Fitting a nanobody to a Chitinophagaceae response regulator

The surface this nanobody covered ran from one helix, across a short strand, to a second helix and the tail beyond it. It belonged to a response regulator transcription factor from Chitinophagaceae, possibly just one domain of that protein. No experiment stands behind these structures or outcomes; all are predictions.

Target: MKKVMIIEDDEAILDALSIIFTRAGYETSGFINGNFLLEGEFDIPDLFVIDKLLLGVDGLDICKYLKGLPATQHLPIIILSATPYLQEQVKRAGADGYLEKPFSNNNLLQLAEDLLNGTNRPLH

Starting nanobody: QVQLQESGGGLVQPGGSLRLSCAASGTTSRPIAMGWYRQAPGKERELVASILSSGTTKYAESVEGRFTISRDNVKNTLYLQMNSLKPEDTAMYYCRDLISRSWGQGTQVTVSS

Predicted starting complex, target first:
Amino acid sequence: MKKVMIIEDDEAILDALSIIFTRAGYETSGFINGNFLLEGEFDIPDLFVIDKLLLGVDGLDICKYLKGLPATQHLPIIILSATPYLQEQVKRAGADGYLEKPFSNNNLLQLAEDLLNGTNRPLH
Amino acid sequence: QVQLQESGGGLVQPGGSLRLSCAASGTTSRPIAMGWYRQAPGKERELVASILSSGTTKYAESVEGRFTISRDNVKNTLYLQMNSLKPEDTAMYYCRDLISRSWGQGTQVTVSS
């Protein structure tokens, strides 16, 4: 079972995202902020889904941090944003996926599948 | 705006090889997540392989061990090396930028004796 960590400060949106992924067969963990990621150890998911605009924190800064951390730098990160036209900023932060709000449930799940599913080639 | 141009398709016999290229323009200097997809006549477009910003690669089960995705960040080019081709690999092949969700125009691969 693949694990998805969702960081979204709007509790209603976080609940909706959690339901979407749980019904699709993922194990989900949801957080209203990402400060704990900067402060200590956390359970490593298979996928991060991070809202760009978080209370007190830019989601792209969380993305940059995770992409610089040995334990998580190889993991896919999807950025969600209510602000349009952020593709270049999202790319520079090292994210692997990006969706503008509003987006369809199918587009989110298909993007997650494309980033997660399939077999990795063993590295030596 | 990202523009994607696929090339390298063609007609090949079963067991043959092809290397597809996807030239990308308008991208940043940082590596981005990209993928190869294919669509056979009457079928839905499906993921063949993807490569994340980190360089981590993933493959559809049907092509594992036969296809290799790679990229050249200097040339801004994504590759798909296709070996041991089978008739069921016949399809239009597309590259995609997974951030912008842009598609290329496609390149046809036909595997026929």

Numbering runs sequentially along each chain, not by an antibody scheme. Each design added mutations to the parent, the best nanobody so far.

The first design was R30→E + R101→N. In CDR1, R30 had rested against target G94, and in CDR3, R101 lay on target L99. Carrying both, the nanobody was predicted to attach more firmly, and it became the parent. E30 met target R92, while N101 had no lasting contact. Binder T27 gained a hydrogen bond to target K91, and binder R96 a salt bridge to target D114. An acid plausibly suited the basic K91–R92 patch better than arginine.

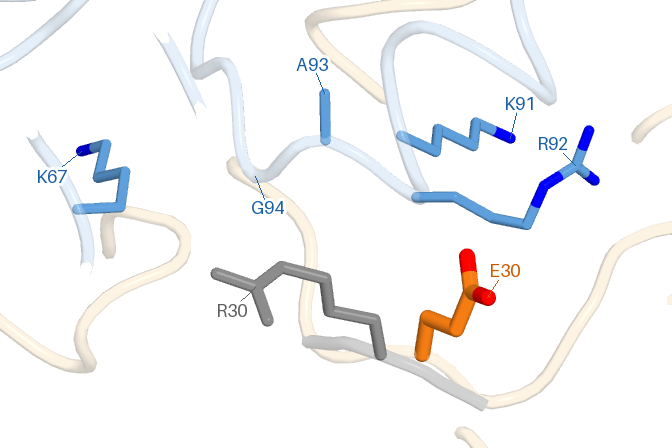
R30→E near target K91, R92 and G94, with the old side chain gray, the new one orange and target residues blue. The close-ups each come from a single predicted structure, whose polar contacts are dashed; the text counts only contacts that most of the models share.

T28→S + L98→F changed a CDR1 residue that grazed target E88 and a CDR3 residue loosely touching the target's strand, L111 and L115. The model said the interface strengthened, and both mutations were kept. S28 hydrogen-bonded to E88. F98 packed against target L111, D114 and L115 and paired backbones with target Y98, whose backbone also bonded to binder N101. The ring may have filled this largely hydrophobic spot better.

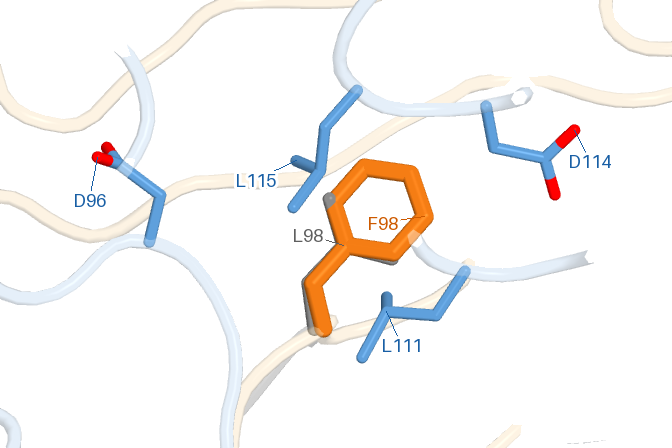
L98→F beside target L111, D114 and L115.

E30→R + N101→R restored the arginines where E30 had touched target K91 and R92 and N101 had bonded to target Y98. This version underperformed the parent in predicted binding. R30 still reached R92 and R101 returned to target L99, but both backbone bonds to Y98 vanished, suggesting a poorer fit along the strand.

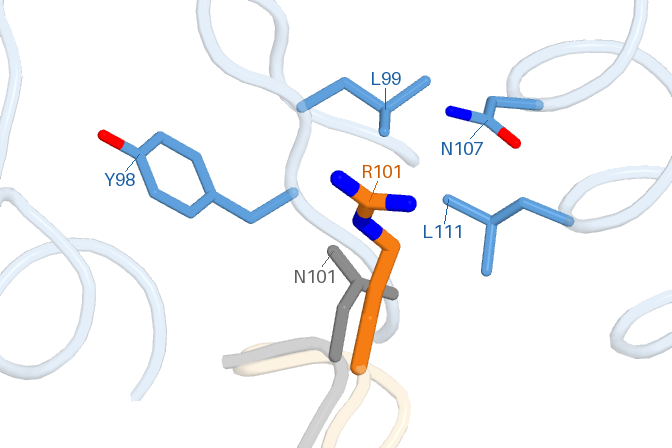
N101→R near target Y98 and L99.

Next came L52→V + Y59→L in CDR2. L52 had packed on target P76 and D96, while Y59 paired backbones with target T119 and leaned on R121. The predicted call was sharply reduced binding. V52 only skimmed the surface, L59 lost steady contact, and framework bonds to R121 disappeared. The smaller side chains probably loosened both sites.

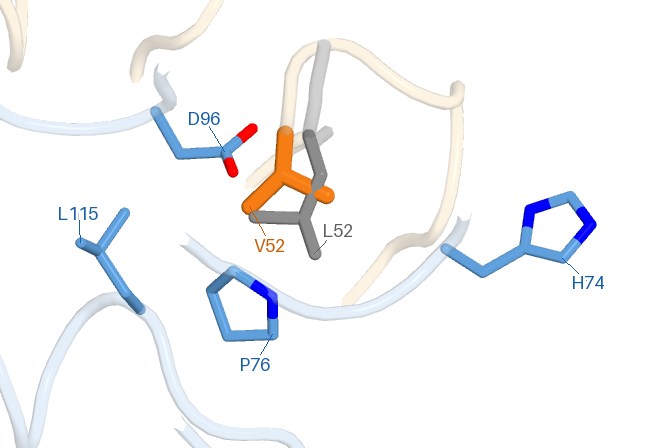
L52→V near target P76, D96 and L115.

T56→L + Y59→S replaced that tyrosine again, along with a threonine that brushed target H74 and N120. This variant was expected to bind about as tightly as the parent, which stayed in place. L56 packed on N120, and S59 kept the backbone bond to T119. The tyrosine ring therefore seemed dispensable here, though L56 may have compensated.

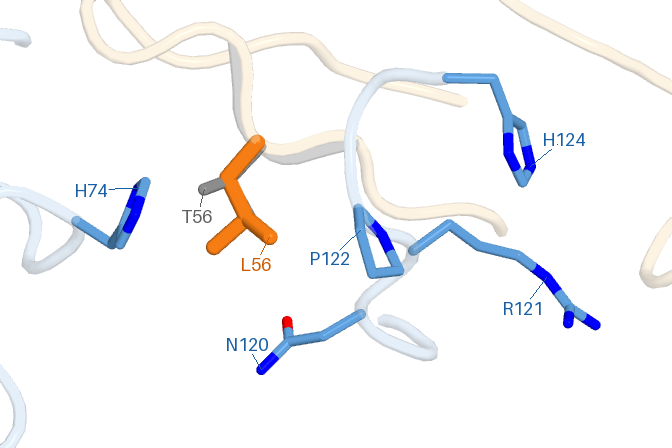
T56→L near target H74 and N120.

In T27→I + K58→H, the threonine had hydrogen-bonded to target E88 and K91, and the lysine to the backbone of target L115 and L116. With these mutations, the nanobody was predicted to hold less firmly. Both replacements made only glancing contact. Isoleucine has no hydroxyl, and histidine probably lacked the reach to cap the helix end as lysine had.

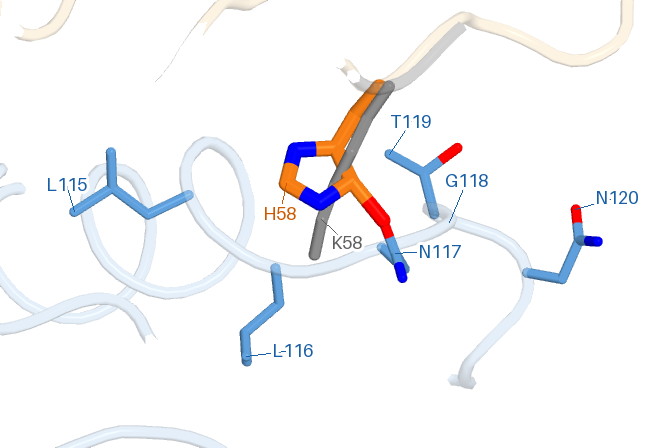
K58→H beside target L115 through N120.

T27→L + I99→L removed the same hydroxyl and reshaped a CDR3 residue nestled among target Q87, V90, K91 and A95 through Y98. The modelled interface weakened greatly. L27 grazed K91, binder L99 kept only K91, D96 and G97, and F98 lost its strand pairing. Leucine's different branching may have fitted the hollow poorly.

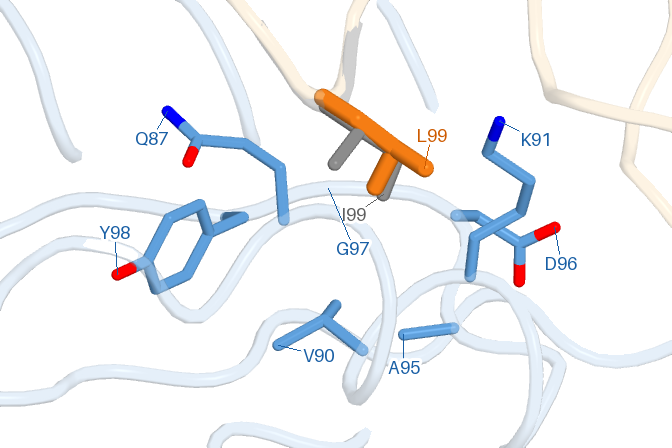
I99→L among target Q87, V90, K91 and A95 through Y98.

E30→D + R96→D shortened the acid lying on target K91 and R92 and reversed the CDR3 charge paired with target D114. The design fell far below the parent in predicted binding. D30 hardly reached R92, and the new aspartate at 96 had no stable partner. Repulsion from D114 was a likely contributor.

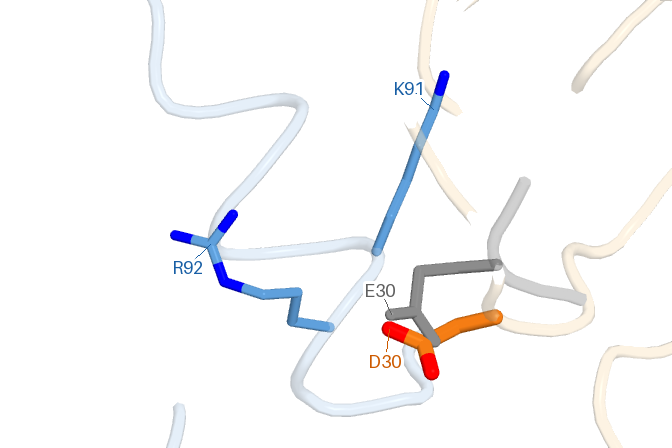
E30→D near target K91 and R92.

Y59→E + I99→Y altered the tyrosine on the target's tail and the isoleucine between helix and strand. The prediction was reduced binding. Y99 kept isoleucine's contacts and added a bond to the backbone of target A95, but E59 lost T119, and framework bonds to target R121 broke. The cost plausibly came from the tail.

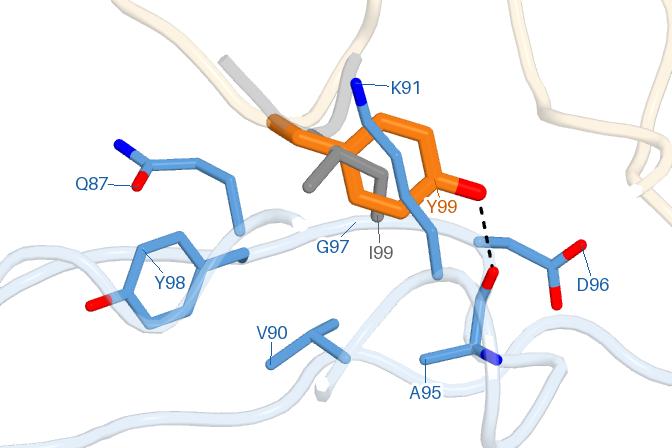
I99→Y among target Q87, V90, K91 and A95 through Y98.

L52→F + S100→T changed the leucine on target P76 and D96 and a CDR3 serine just within reach of target Q87. One would expect this variant to bind more tightly, and it became the parent. F52 spanned target P76 and L115, T100 packed on Q87, and binder E30 gained a backbone bond to target K91. Slightly larger side chains apparently filled spare room.

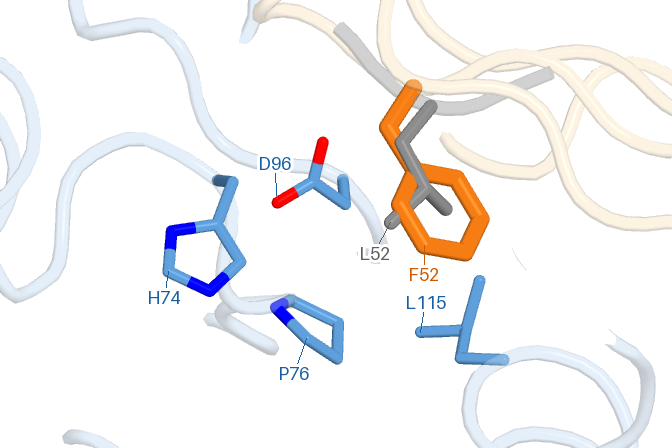
L52→F near target P76, D96 and L115.

G55→V + Y59→W enlarged a CDR2 glycine close to target L123 and the tyrosine against T119 and R121. Carrying them, the nanobody was predicted to attach far less firmly. No reliable pose emerged, so contacts could not explain why, though valine may have strained a turn suited to glycine.

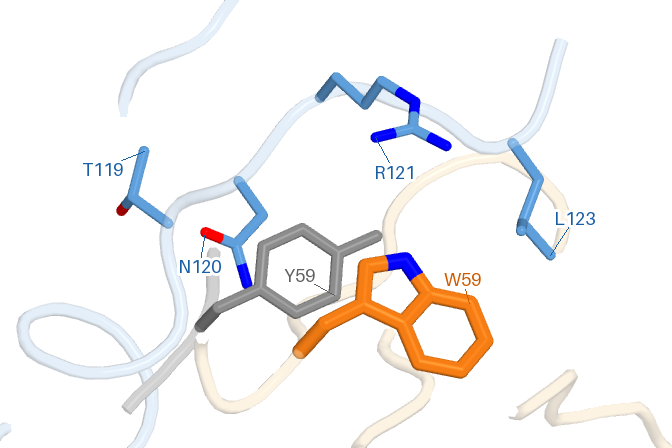
Y59→W near target T119, R121 and L123.

S28→T + S53→T added a methyl to each serine. S28 by then bonded through its backbone to target K91, and S53 in CDR2 bonded to target K67, G94 and D96. The model indicated a weaker interface. T28 rested on target E88 instead. T53 kept D96 and reached A95 but lost its bonds to K67 and G94, perhaps through crowding.

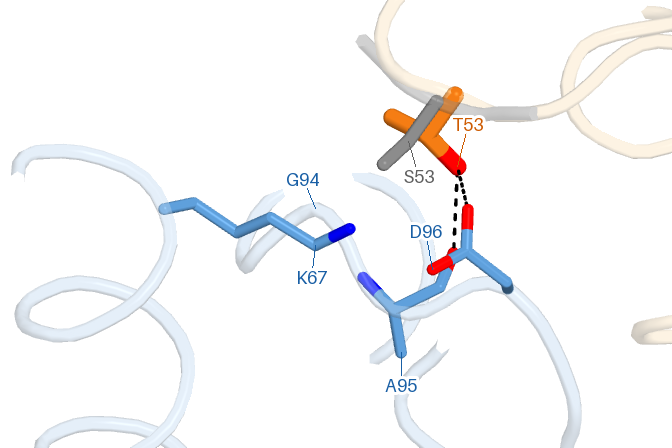
S53→T among target K67, G94, A95 and D96.

F52→R + K58→P replaced the ring on target P76 and L115 and the lysine at the helix end. Its computed binding trailed the parent's by a wide margin. R52 still touched P76 and bonded to L115's backbone, but P58 retained only target G118, and binder Y59 let go of T119. Proline could not supply lysine's bonds and may have bent the neighboring backbone.

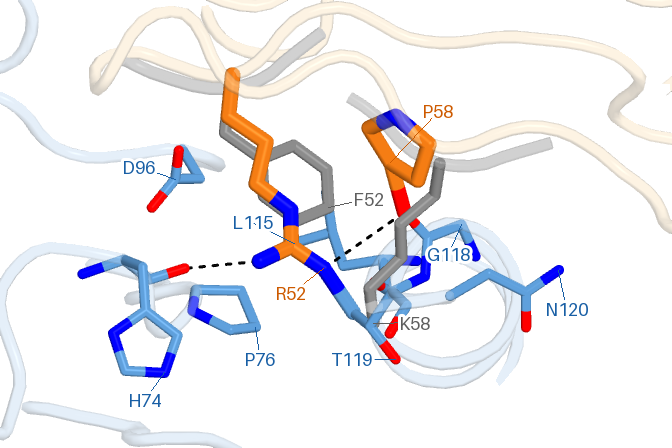
F52→R + K58→P near target P76, L115 and G118 through N120.

S28→F + S53→D revisited the serines bonded to target K91 and to K67, G94 and D96. The predicted call was much poorer binding. The model found no convincing placement, leaving the cause open, although an aspartate facing target D96 could have been repelled.

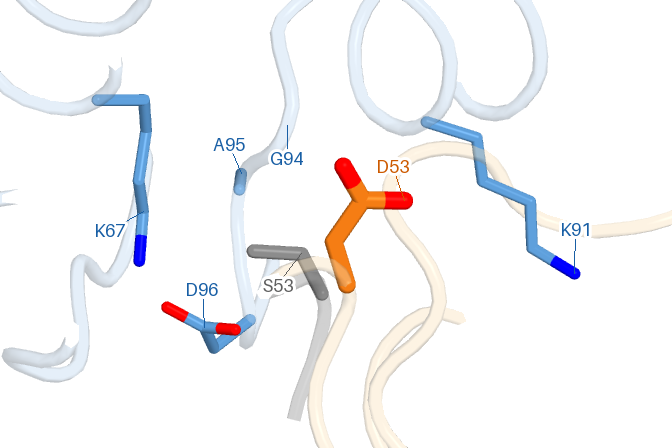
S53→D laid onto the parent's pose, near target K67, G94 and D96.

A33→S + F98→V changed a CDR1 alanine against target D96 and the ring on target L111 and L115. This variant was expected to bind far more weakly. It had no dependable pose to interpret, but valine might have left the leucines poorly covered.

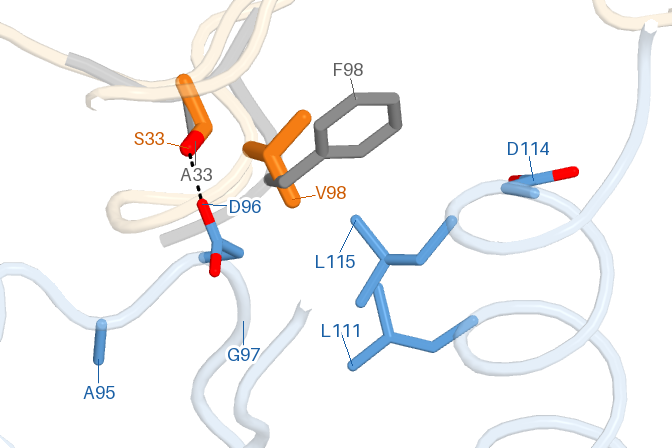
F98→V + A33→S near target D96, L111 and L115.

F52→W + Y59→W enlarged the rings on target P76 and L115 and on the tail. With both, predicted attachment was much weaker. W52 additionally touched target L75, and W59 packed on T119 and R121, but the backbone bond to T119 went, as did framework bonds to R121. The extra bulk probably displaced these polar contacts.

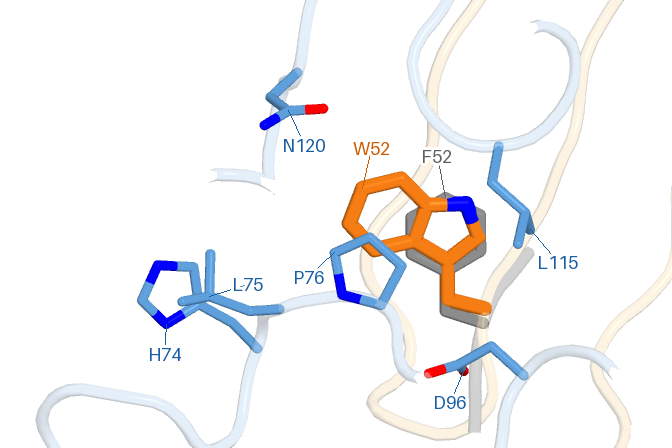
F52→W near target L75, P76 and L115.

The best design overall carried T28→S + R30→E + L52→F + L98→F + S100→T + R101→N. Its predicted binding was far better than the start's, with a confidently modelled interface.

Final nanobody: QVQLQESGGGLVQPGGSLRLSCAASGTSSEPIAMGWYRQAPGKERELVASIFSSGTTKYAESVEGRFTISRDNVKNTLYLQMNSLKPEDTAMYYCRDFITNSWGQGTQVTVSS

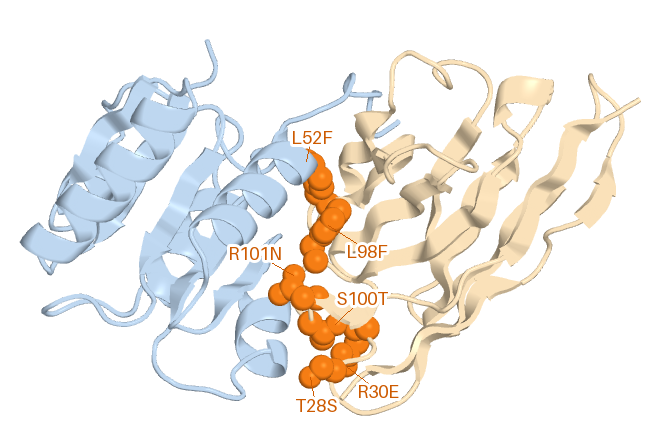
The final complex, target pale blue and binder pale orange, with side chains that differ from the start as orange spheres.

Because mutations came in pairs, preferences at single positions remained inferences. The predictions favored a hydrophobic center on the binder: F98 against target L111 and L115, I99 between helix and strand, and F52 across target P76 and L115. Around it, they favored small hydroxyl residues at binder 27, 28, 53 and 100, glutamate at 30 near target K91 and R92, and asparagine at 101 beside the strand. Binder R96 and Y37 held target D114, binder D97 paired with target K91, and binder K58 capped the helix end. At 59, keeping the backbone bond to target T119 seemed to matter more than the ring.

The predictions disfavored designs that put acids opposite target D96 or D114, stripped the hydroxyl from binder 27, replaced K58, shrank 52 or 98 to valine, or brought tryptophan to 59.